Client: How does a nanobody grip exposed, greasy strands bordered by charged side chains? My target is a D-isomer specific 2-hydroxyacid dehydrogenase NAD-binding domain-containing protein from the Terrabacteria group.

Target sequence: MEGKTIGIIGCGQIGFKTAKLFLAFGAKVLAYARHEREKVKELGIKYVDLDTLLSESDIISVHTPANAETNGLISAEKIAKMKPSAILINCARGPIVDNQALAKALNEDKLAGIIRADGSPKSIVCLVC

Starting nanobody: QVQLVESGGGSVQAGGSLRLSCAASGNIHRLLIMGWFRQGPGKEREGVASILRIFGLTYYTDSVKGRFTISQDNAKNTIYLQMNSLKPEDTAMYFCAGGRIYNPDPFDPEYYAYWGRGTQVTVSS

Here is the predicted structure of the unmutated complex.
Amino acid sequence: MEGKTIGIIGCGQIGFKTAKLFLAFGAKVLAYARHEREKVKELGIKYVDLDTLLSESDIISVHTPANAETNGLISAEKIAKMKPSAILINCARGPIVDNQALAKALNEDKLAGIIRADGSPKSIVCLVC
Amino acid sequence: QVQLVESGGGSVQAGGSLRLSCAASGNIHRLLIMGWFRQGPGKEREGVASILRIFGLTYYTDSVKGRFTISQDNAKNTIYLQMNSLKPEDTAMYFCAGGRIYNPDPFDPEYYAYWGRGTQVTVSS
Repeated sequence: MEGKTIGIIGCGQIGFKTAKLFLAFGAKVLAYARHEREKVKELGIKYVDLDTLLSESDIISVHTPANAETNGLISAEKIAKMKPSAILINCARGPIVDNQALAKALNEDKLAGIIRADGSPKSIVCLVC
Repeated sequence: QVQLVESGGGSVQAGGSLRLSCAASGNIHRLLIMGWFRQGPGKEREGVASILRIFGLTYYTDSVKGRFTISQDNAKNTIYLQMNSLKPEDTAMYFCAGGRIYNPDPFDPEYYAYWGRGTQVTVSS
């Protein structure tokens, strides 16, 4: 993971553990969350706005809970701000990510790939999900 | 738009070793996952080994664990399958496959959009 920037969307319990895992792999980690947590900052993780996170990250991992405010958070507009080489890890449930826009972005080579996580502790990528 | 070309197949006696290669060309950014499947005589195609390339995470079917090793050389856009301690039941056509979506079942062929033509491995007793 050296030389990679990881964007973590949502820094609750699972997002925090995911951030720690990527730091342990030698990645630079950026965070976006509604409420900043001091234990996240104590790891040296910089909070940035969502657009900055999307444009700068090589890997984007979504851990926000599904609710009225996060419904559609990762819209077609937001997907378009991602790097064409980016990988999206979706650990979130519900309609947080616009799946039709996601499929279109993949078909147009505007996003490189998707990792679907089932939240299983046996998933190596989502051990903290 | 992605081409996968296998090589390294052949005949070997039981207990022997072979190394398969799969070279990728074209839109290689579409290859988030790559892996090996095989189909033996009169059998259904089955997953053998796969790799989630950005993390280097490897997965193996139980019958090959400890004997086969999947690896990658990103500079050459190539994956390998080192097959040691070969058995007659390993006789099969071996296919390289690639895809752009990883799911919790790393051997679900639905998520591998790109396939090579295969290379034959024959293990005699």

Consultant: It must cover hydrocarbon without stranding polar groups away from water. Every structure and outcome here is a prediction, with no measurement behind it. Numbering is sequential along each chain, not an antibody scheme, and mutations are always the binder's.

Client: Arg30 in CDR1 forms a salt bridge with target Asp109, and Phe55 in CDR2 rests on target Met1, Phe22, Ile59 and Ile89. Does Arg30→Gln/Phe55→Trp tighten or loosen the modelled complex?

Consultant: It loosens it greatly, leaving no reliable pose. Lost charge or added bulk could be responsible.

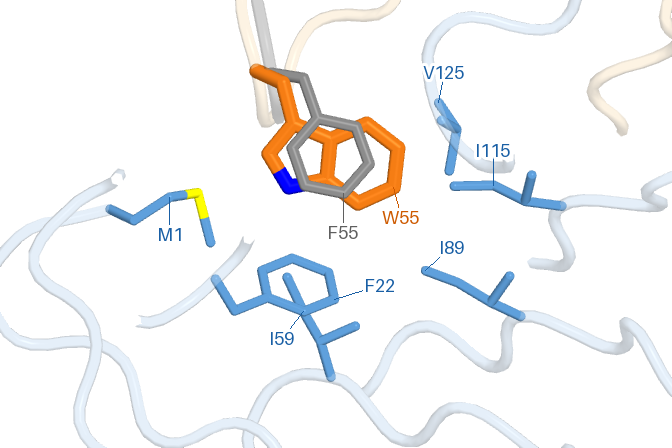
Phe55→Trp overlaid on the earlier pose near target Phe22, Ile59 and Ile89, with the old side chain gray, the new orange and target residues blue. The close-ups each come from a single predicted structure, whose polar contacts are dashed; the text counts only contacts that most of the models share.

Client: With Phe55→Tyr alone, on that same patch, is the binder predicted to become less sticky?

Consultant: Yes, much less. The ring keeps target Met1 and Phe22 but leaves both isoleucines, which probably offer its hydroxyl no partner.

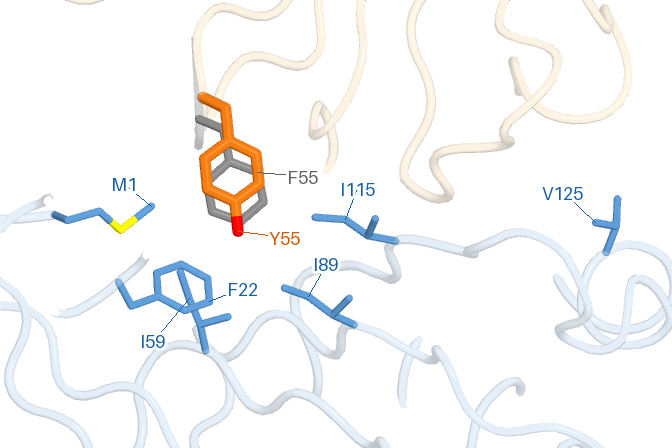
Phe55→Tyr near target Met1, Phe22, Ile59 and Ile89.

Client: His29 hydrogen-bonds to target Asp109. Tyr102 in CDR3 pairs backbones with target Ile114 and Arg116 and lies against Ile115. How does His29→Arg/Tyr102→Phe compare?

Consultant: Predicted binding is better, making this variant the incumbent, the best so far. Phe102 keeps tyrosine's contacts, Arg29 leans on target Ser85, and binder Asn27 takes over the bond to Asp109. Neither mutation can claim sole credit.

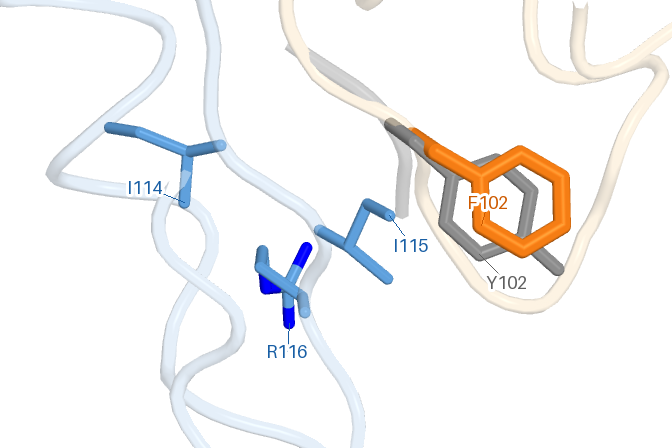
Tyr102→Phe beside target Ile114, Ile115 and Arg116.

Client: Ile54 touches target Ile87. Does Ile54→Trp improve the modelled fit?

Consultant: No, it is far worse. Tryptophan also reaches target Met1, Lys4 and Ile59, but binder Phe55 loses Met1 and Arg29 loses Ser85. The large ring seems to crowd its neighbours.

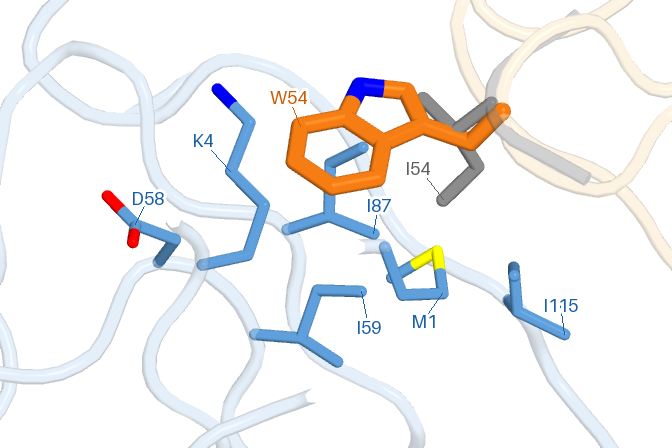
Ile54→Trp near target Met1, Lys4, Ile59 and Ile87.

Client: Leu52 and Phe55 both contact target Ile115, the latter alongside Met1, Phe22 and Ile59. Is Leu52→Thr/Phe55→Leu bad news?

Consultant: Yes, predicted binding suffers badly, and no convincing pose emerges. Shrinking both side chains may leave the greasy patch underfilled.

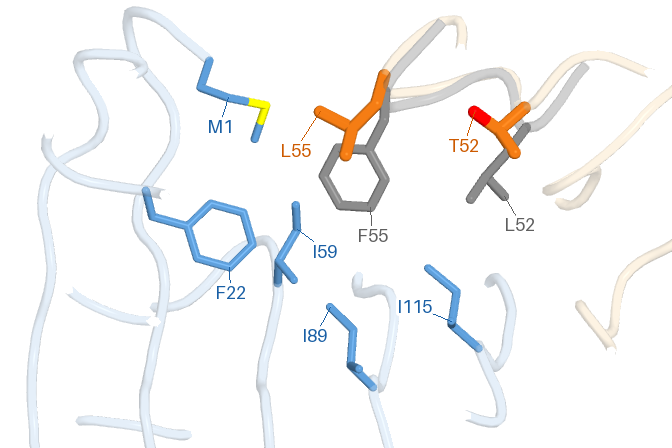
Leu52→Thr/Phe55→Leu overlaid on the earlier pose near target Phe22 and Ile115.

Client: Binder Asp108 pairs with target Lys122. Does Asp108→Ser tighten or loosen things?

Consultant: It loosens the modelled complex. Serine finds no lasting partner, binder Glu110 also releases Lys122, and binder Ile101 leaves target Val125 and Val128. The cost may extend beyond one salt bridge.

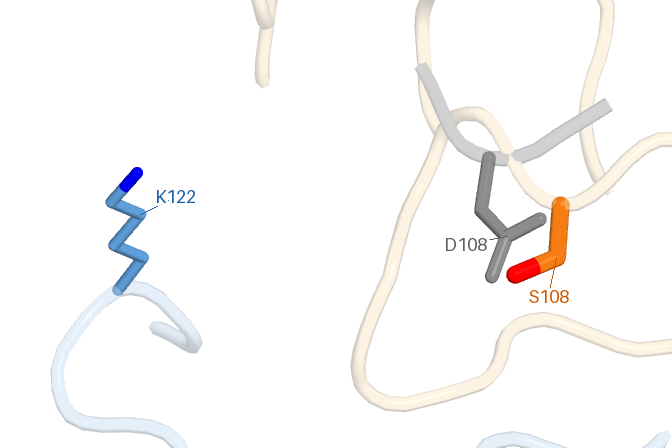
Asp108→Ser beside target Lys122.

Client: Does Leu52→Gln/Asp108→Gln, changing the partners of target Ile115 and Lys122, reduce stickiness?

Consultant: Sharply, in the prediction, with no dependable pose. An amide probably suits the greasy strand poorly, though the lost charge may contribute.

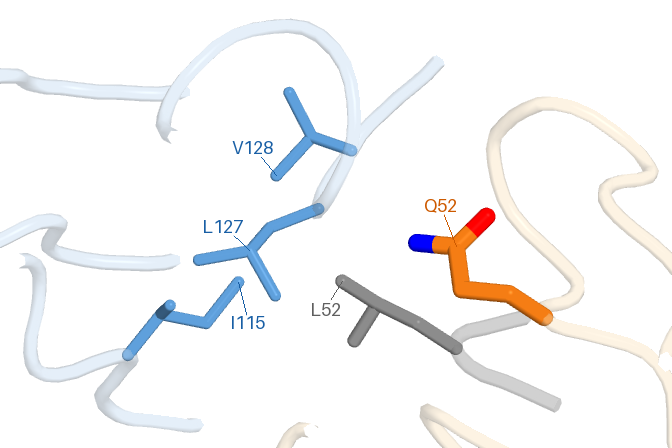
Leu52→Gln near target Ile115, Leu127 and Val128.

Client: Arg100 bonds to target Asp109 and the backbones of Leu106, Leu111 and Ile114, while Phe102 lies along target Ile114 to Arg116. How does Arg100→Ala/Phe102→Leu compare with the incumbent?

Consultant: Predicted binding is comparable, so the incumbent stays. Both keep their backbone pairing, Leu102 adds target Ile124, and binder Arg30 picks up the Leu106 backbone. Main-chain bonds may matter more here than these particular side chains.

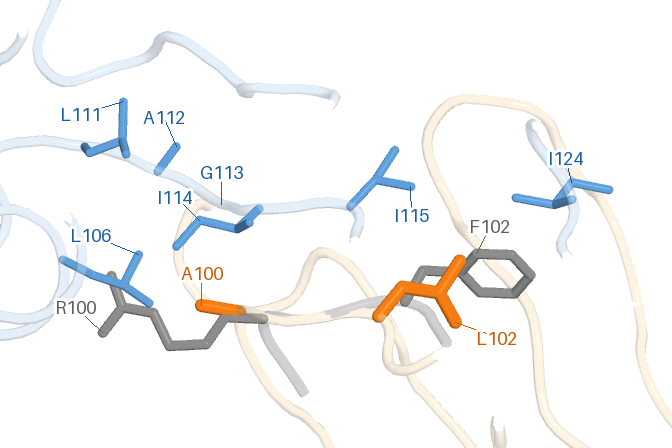
Arg100→Ala/Phe102→Leu near target Leu106, Ile114, Ile115 and Ile124.

Client: Ile33 in CDR1 has no lasting target contact. Does Ile33→Thr improve complementarity?

Consultant: Yes, predicted binding improves, and this becomes the incumbent. Thr33 makes no steady contact either. Binder Pro104 gains target Ala117, while the salt bridges to Lys122 disappear, so those appear dispensable. The contacts don't really explain the gain.

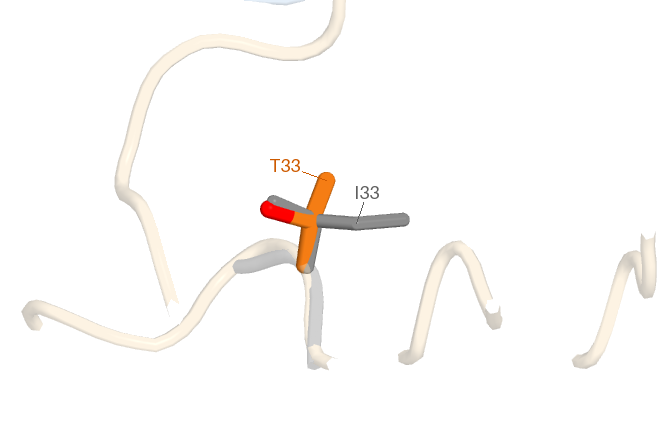
Ile33→Thr, with no target residue close enough to draw.

Client: Leu32 covers target Ile87, Gly113 and Ile114, whereas binder Tyr114 has no regular partner. Is Leu32→Phe/Tyr114→Asn bad news?

Consultant: Yes, modelled binding drops steeply. Phe32 trades target Ile114 for Ile115, and binder Phe55 leaves Met1, Phe22 and Ile59. The added bulk may displace it, although Asn114 could act indirectly.

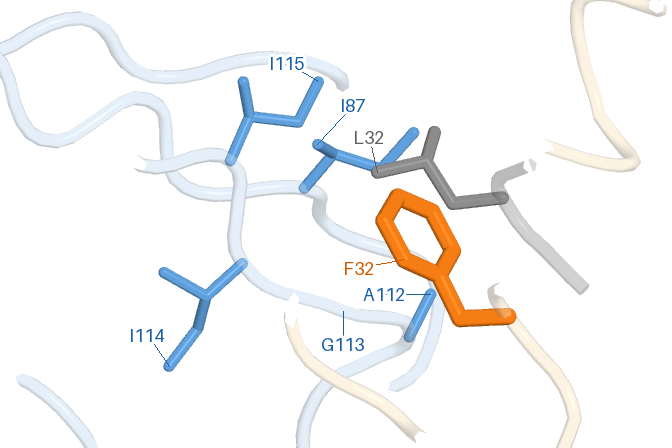
Leu32→Phe near target Ile87, Gly113, Ile114 and Ile115.

Client: Asn103 hydrogen-bonds to target Arg116, and Glu110 grazes target Val125. Which way does Asn103→Arg/Glu110→Tyr move the complex?

Consultant: The modelled complex loosens. Arg103 merely lies against Arg116, Tyr110 finds no steady partner, and binder Pro104 and Tyr111 lose their Arg116 contacts. Adding positive charge and removing negative charge near an arginine is plausibly unfavorable.

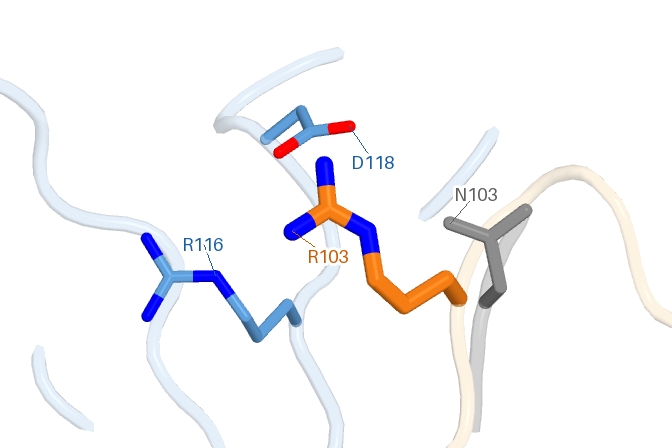
Asn103→Arg near target Arg116 and Asp118.

Client: Ile54 still touches target Ile87, and binder Pro109 touches nothing consistently. Is Ile54→Val/Pro109→Leu less sticky?

Consultant: No, about equally sticky by prediction, and it isn't kept. Valine retains Ile87 and Leu109 stays uninvolved, so a compact branched side chain seems sufficient at 54.

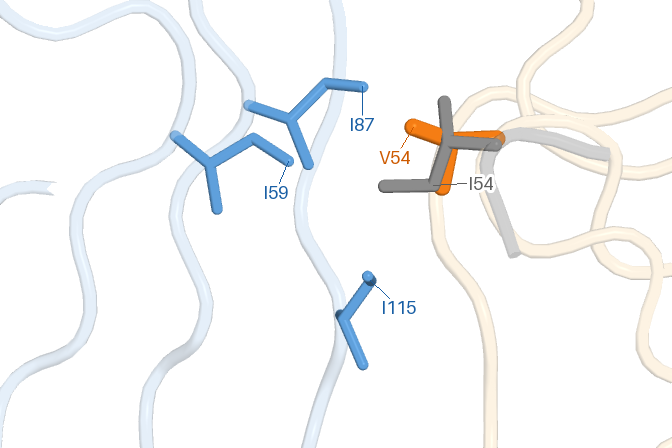
Ile54→Val near target Ile59, Ile87 and Ile115.

Client: Asn27 bonds to target Asp109. Binder Tyr111 bonds to target Arg116 and rests on it and Val125. How does Asn27→Arg/Tyr111→Leu compare?

Consultant: It is predicted to bind worse. Neither replacement holds the target, and binder Arg30 and Asn103 lose their bonds to Asp109 and Arg116. Weakening both polar anchors is a plausible cause.

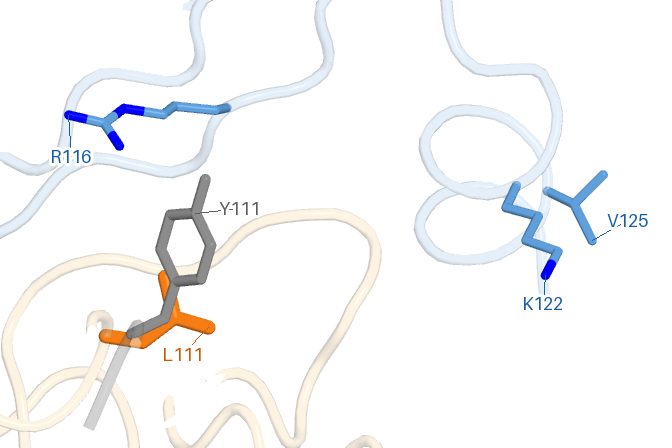
Tyr111→Leu near target Arg116, Lys122 and Val125.

Client: Arg30 engages target Asp109 and the Asn107 backbone. Does Arg30→Asp improve complementarity?

Consultant: No, predicted binding is far worse. Asp30 sits near Asp109, the pose shifts, and binder Asn27 and Leu32 lose target Asp109 and Ile87, respectively. Repulsion between carboxylates is the likely reason.

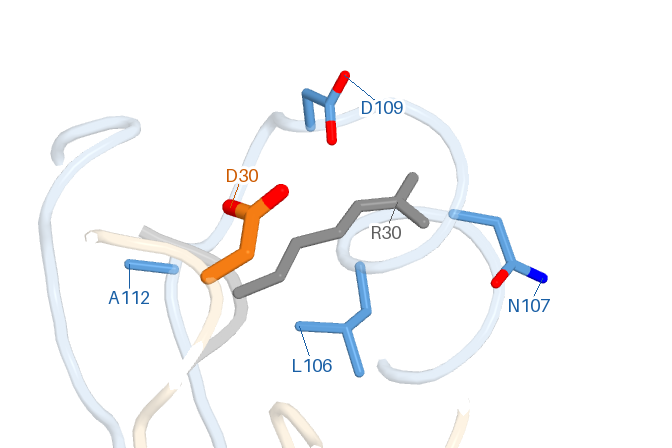
Arg30→Asp near target Asn107 and Asp109.

Client: Is Arg30→Tyr/Phe102→Trp bad news, changing that Asp109 partner and the ring on target Ile115?

Consultant: Yes, modelled binding suffers. Trp102 preserves phenylalanine's contacts, but Tyr30 settles on target Ile87, and binder Asn27 also releases Asp109. That points toward position 30 without isolating it.

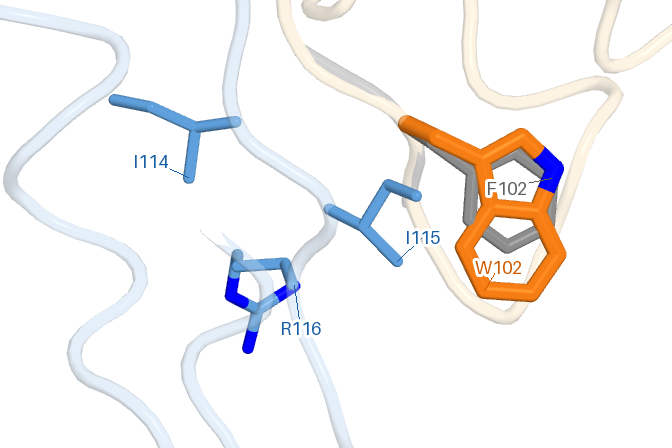
Phe102→Trp beside target Ile114, Ile115 and Arg116.

Client: Phe102 follows the target strand, and Tyr111 holds target Arg116 and Val125. Does Phe102→Tyr/Tyr111→Asn tighten or loosen the complex?

Consultant: The prediction is looser. Tyr102 keeps the strand contacts, but Asn111 loses its hold, even as binder Glu110 pairs with Arg116. Lost packing at 111 or the restored hydroxyl at 102 could explain it.

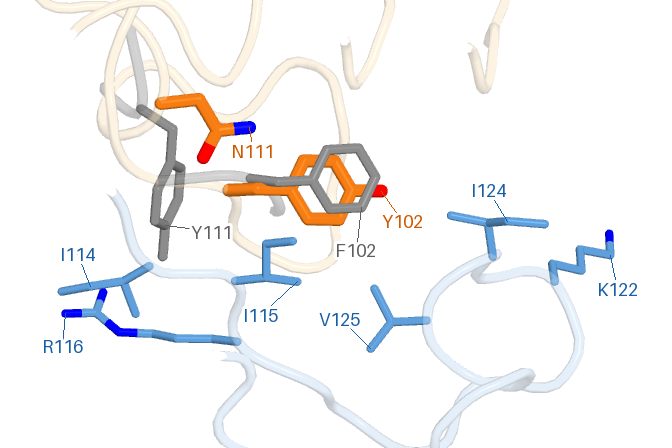
Phe102→Tyr/Tyr111→Asn near target Ile115, Arg116 and Val125.

Client: Asn103 and Tyr111 both hydrogen-bond to target Arg116. Does Asn103→Ser/Tyr111→Leu make the binder less sticky?

Consultant: No, predicted stickiness is about equal, and the incumbent stands. Ser103 keeps the Arg116 bond and Leu111 touches target Val125. Leucine can therefore be tolerated, casting suspicion on Asn27→Arg in the earlier pairing.

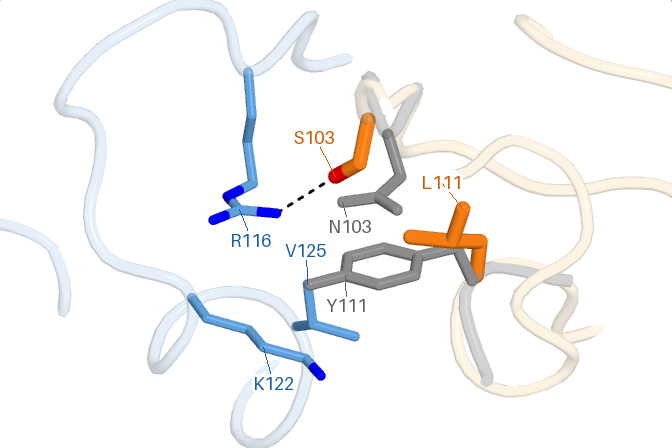
Asn103→Ser/Tyr111→Leu near target Arg116, Lys122 and Val125.

Client: Which design comes out best overall?

Consultant: The one carrying His29→Arg/Ile33→Thr/Tyr102→Phe. It is predicted to bind far better than the start, with a confidently modelled interface.

Final sequence: QVQLVESGGGSVQAGGSLRLSCAASGNIRRLLTMGWFRQGPGKEREGVASILRIFGLTYYTDSVKGRFTISQDNAKNTIYLQMNSLKPEDTAMYFCAGGRIFNPDPFDPEYYAYWGRGTQVTVSS

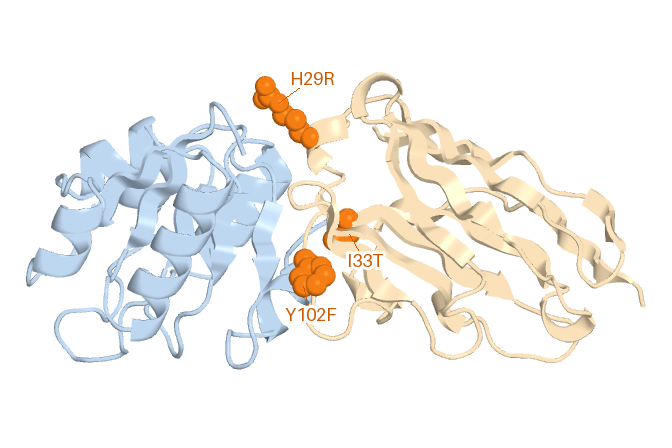
The whole final complex, target pale blue and binder pale orange, with side chains that differ from the start as orange spheres.

Client: So what does this target want?

Consultant: The predictions favor a snug hydrophobic centre: phenylalanine at binder position 55 against target Met1, Phe22, Ile59 and Ile89, leucines at 32 and 52, and isoleucine or valine at 54. Binder positions 100 and 102 pair backbones with target Ile114 and Arg116 and allow some side-chain variety.

At the rim, they favor binder Arg30 and Asn27 facing target Asp109, a small neutral hydrogen-bonding residue at 103 for target Arg116, and tyrosine or perhaps leucine at 111 against target Val125. Threonine is preferred to isoleucine at 33, for unclear reasons.

They disfavor a hydroxyl on the ring at 55, tryptophan at 54, negative charge at 30 and serine at 108. On evidence from paired mutations only, also avoid extra bulk at 32, polar residues at 52 and positive charge beside target Arg116.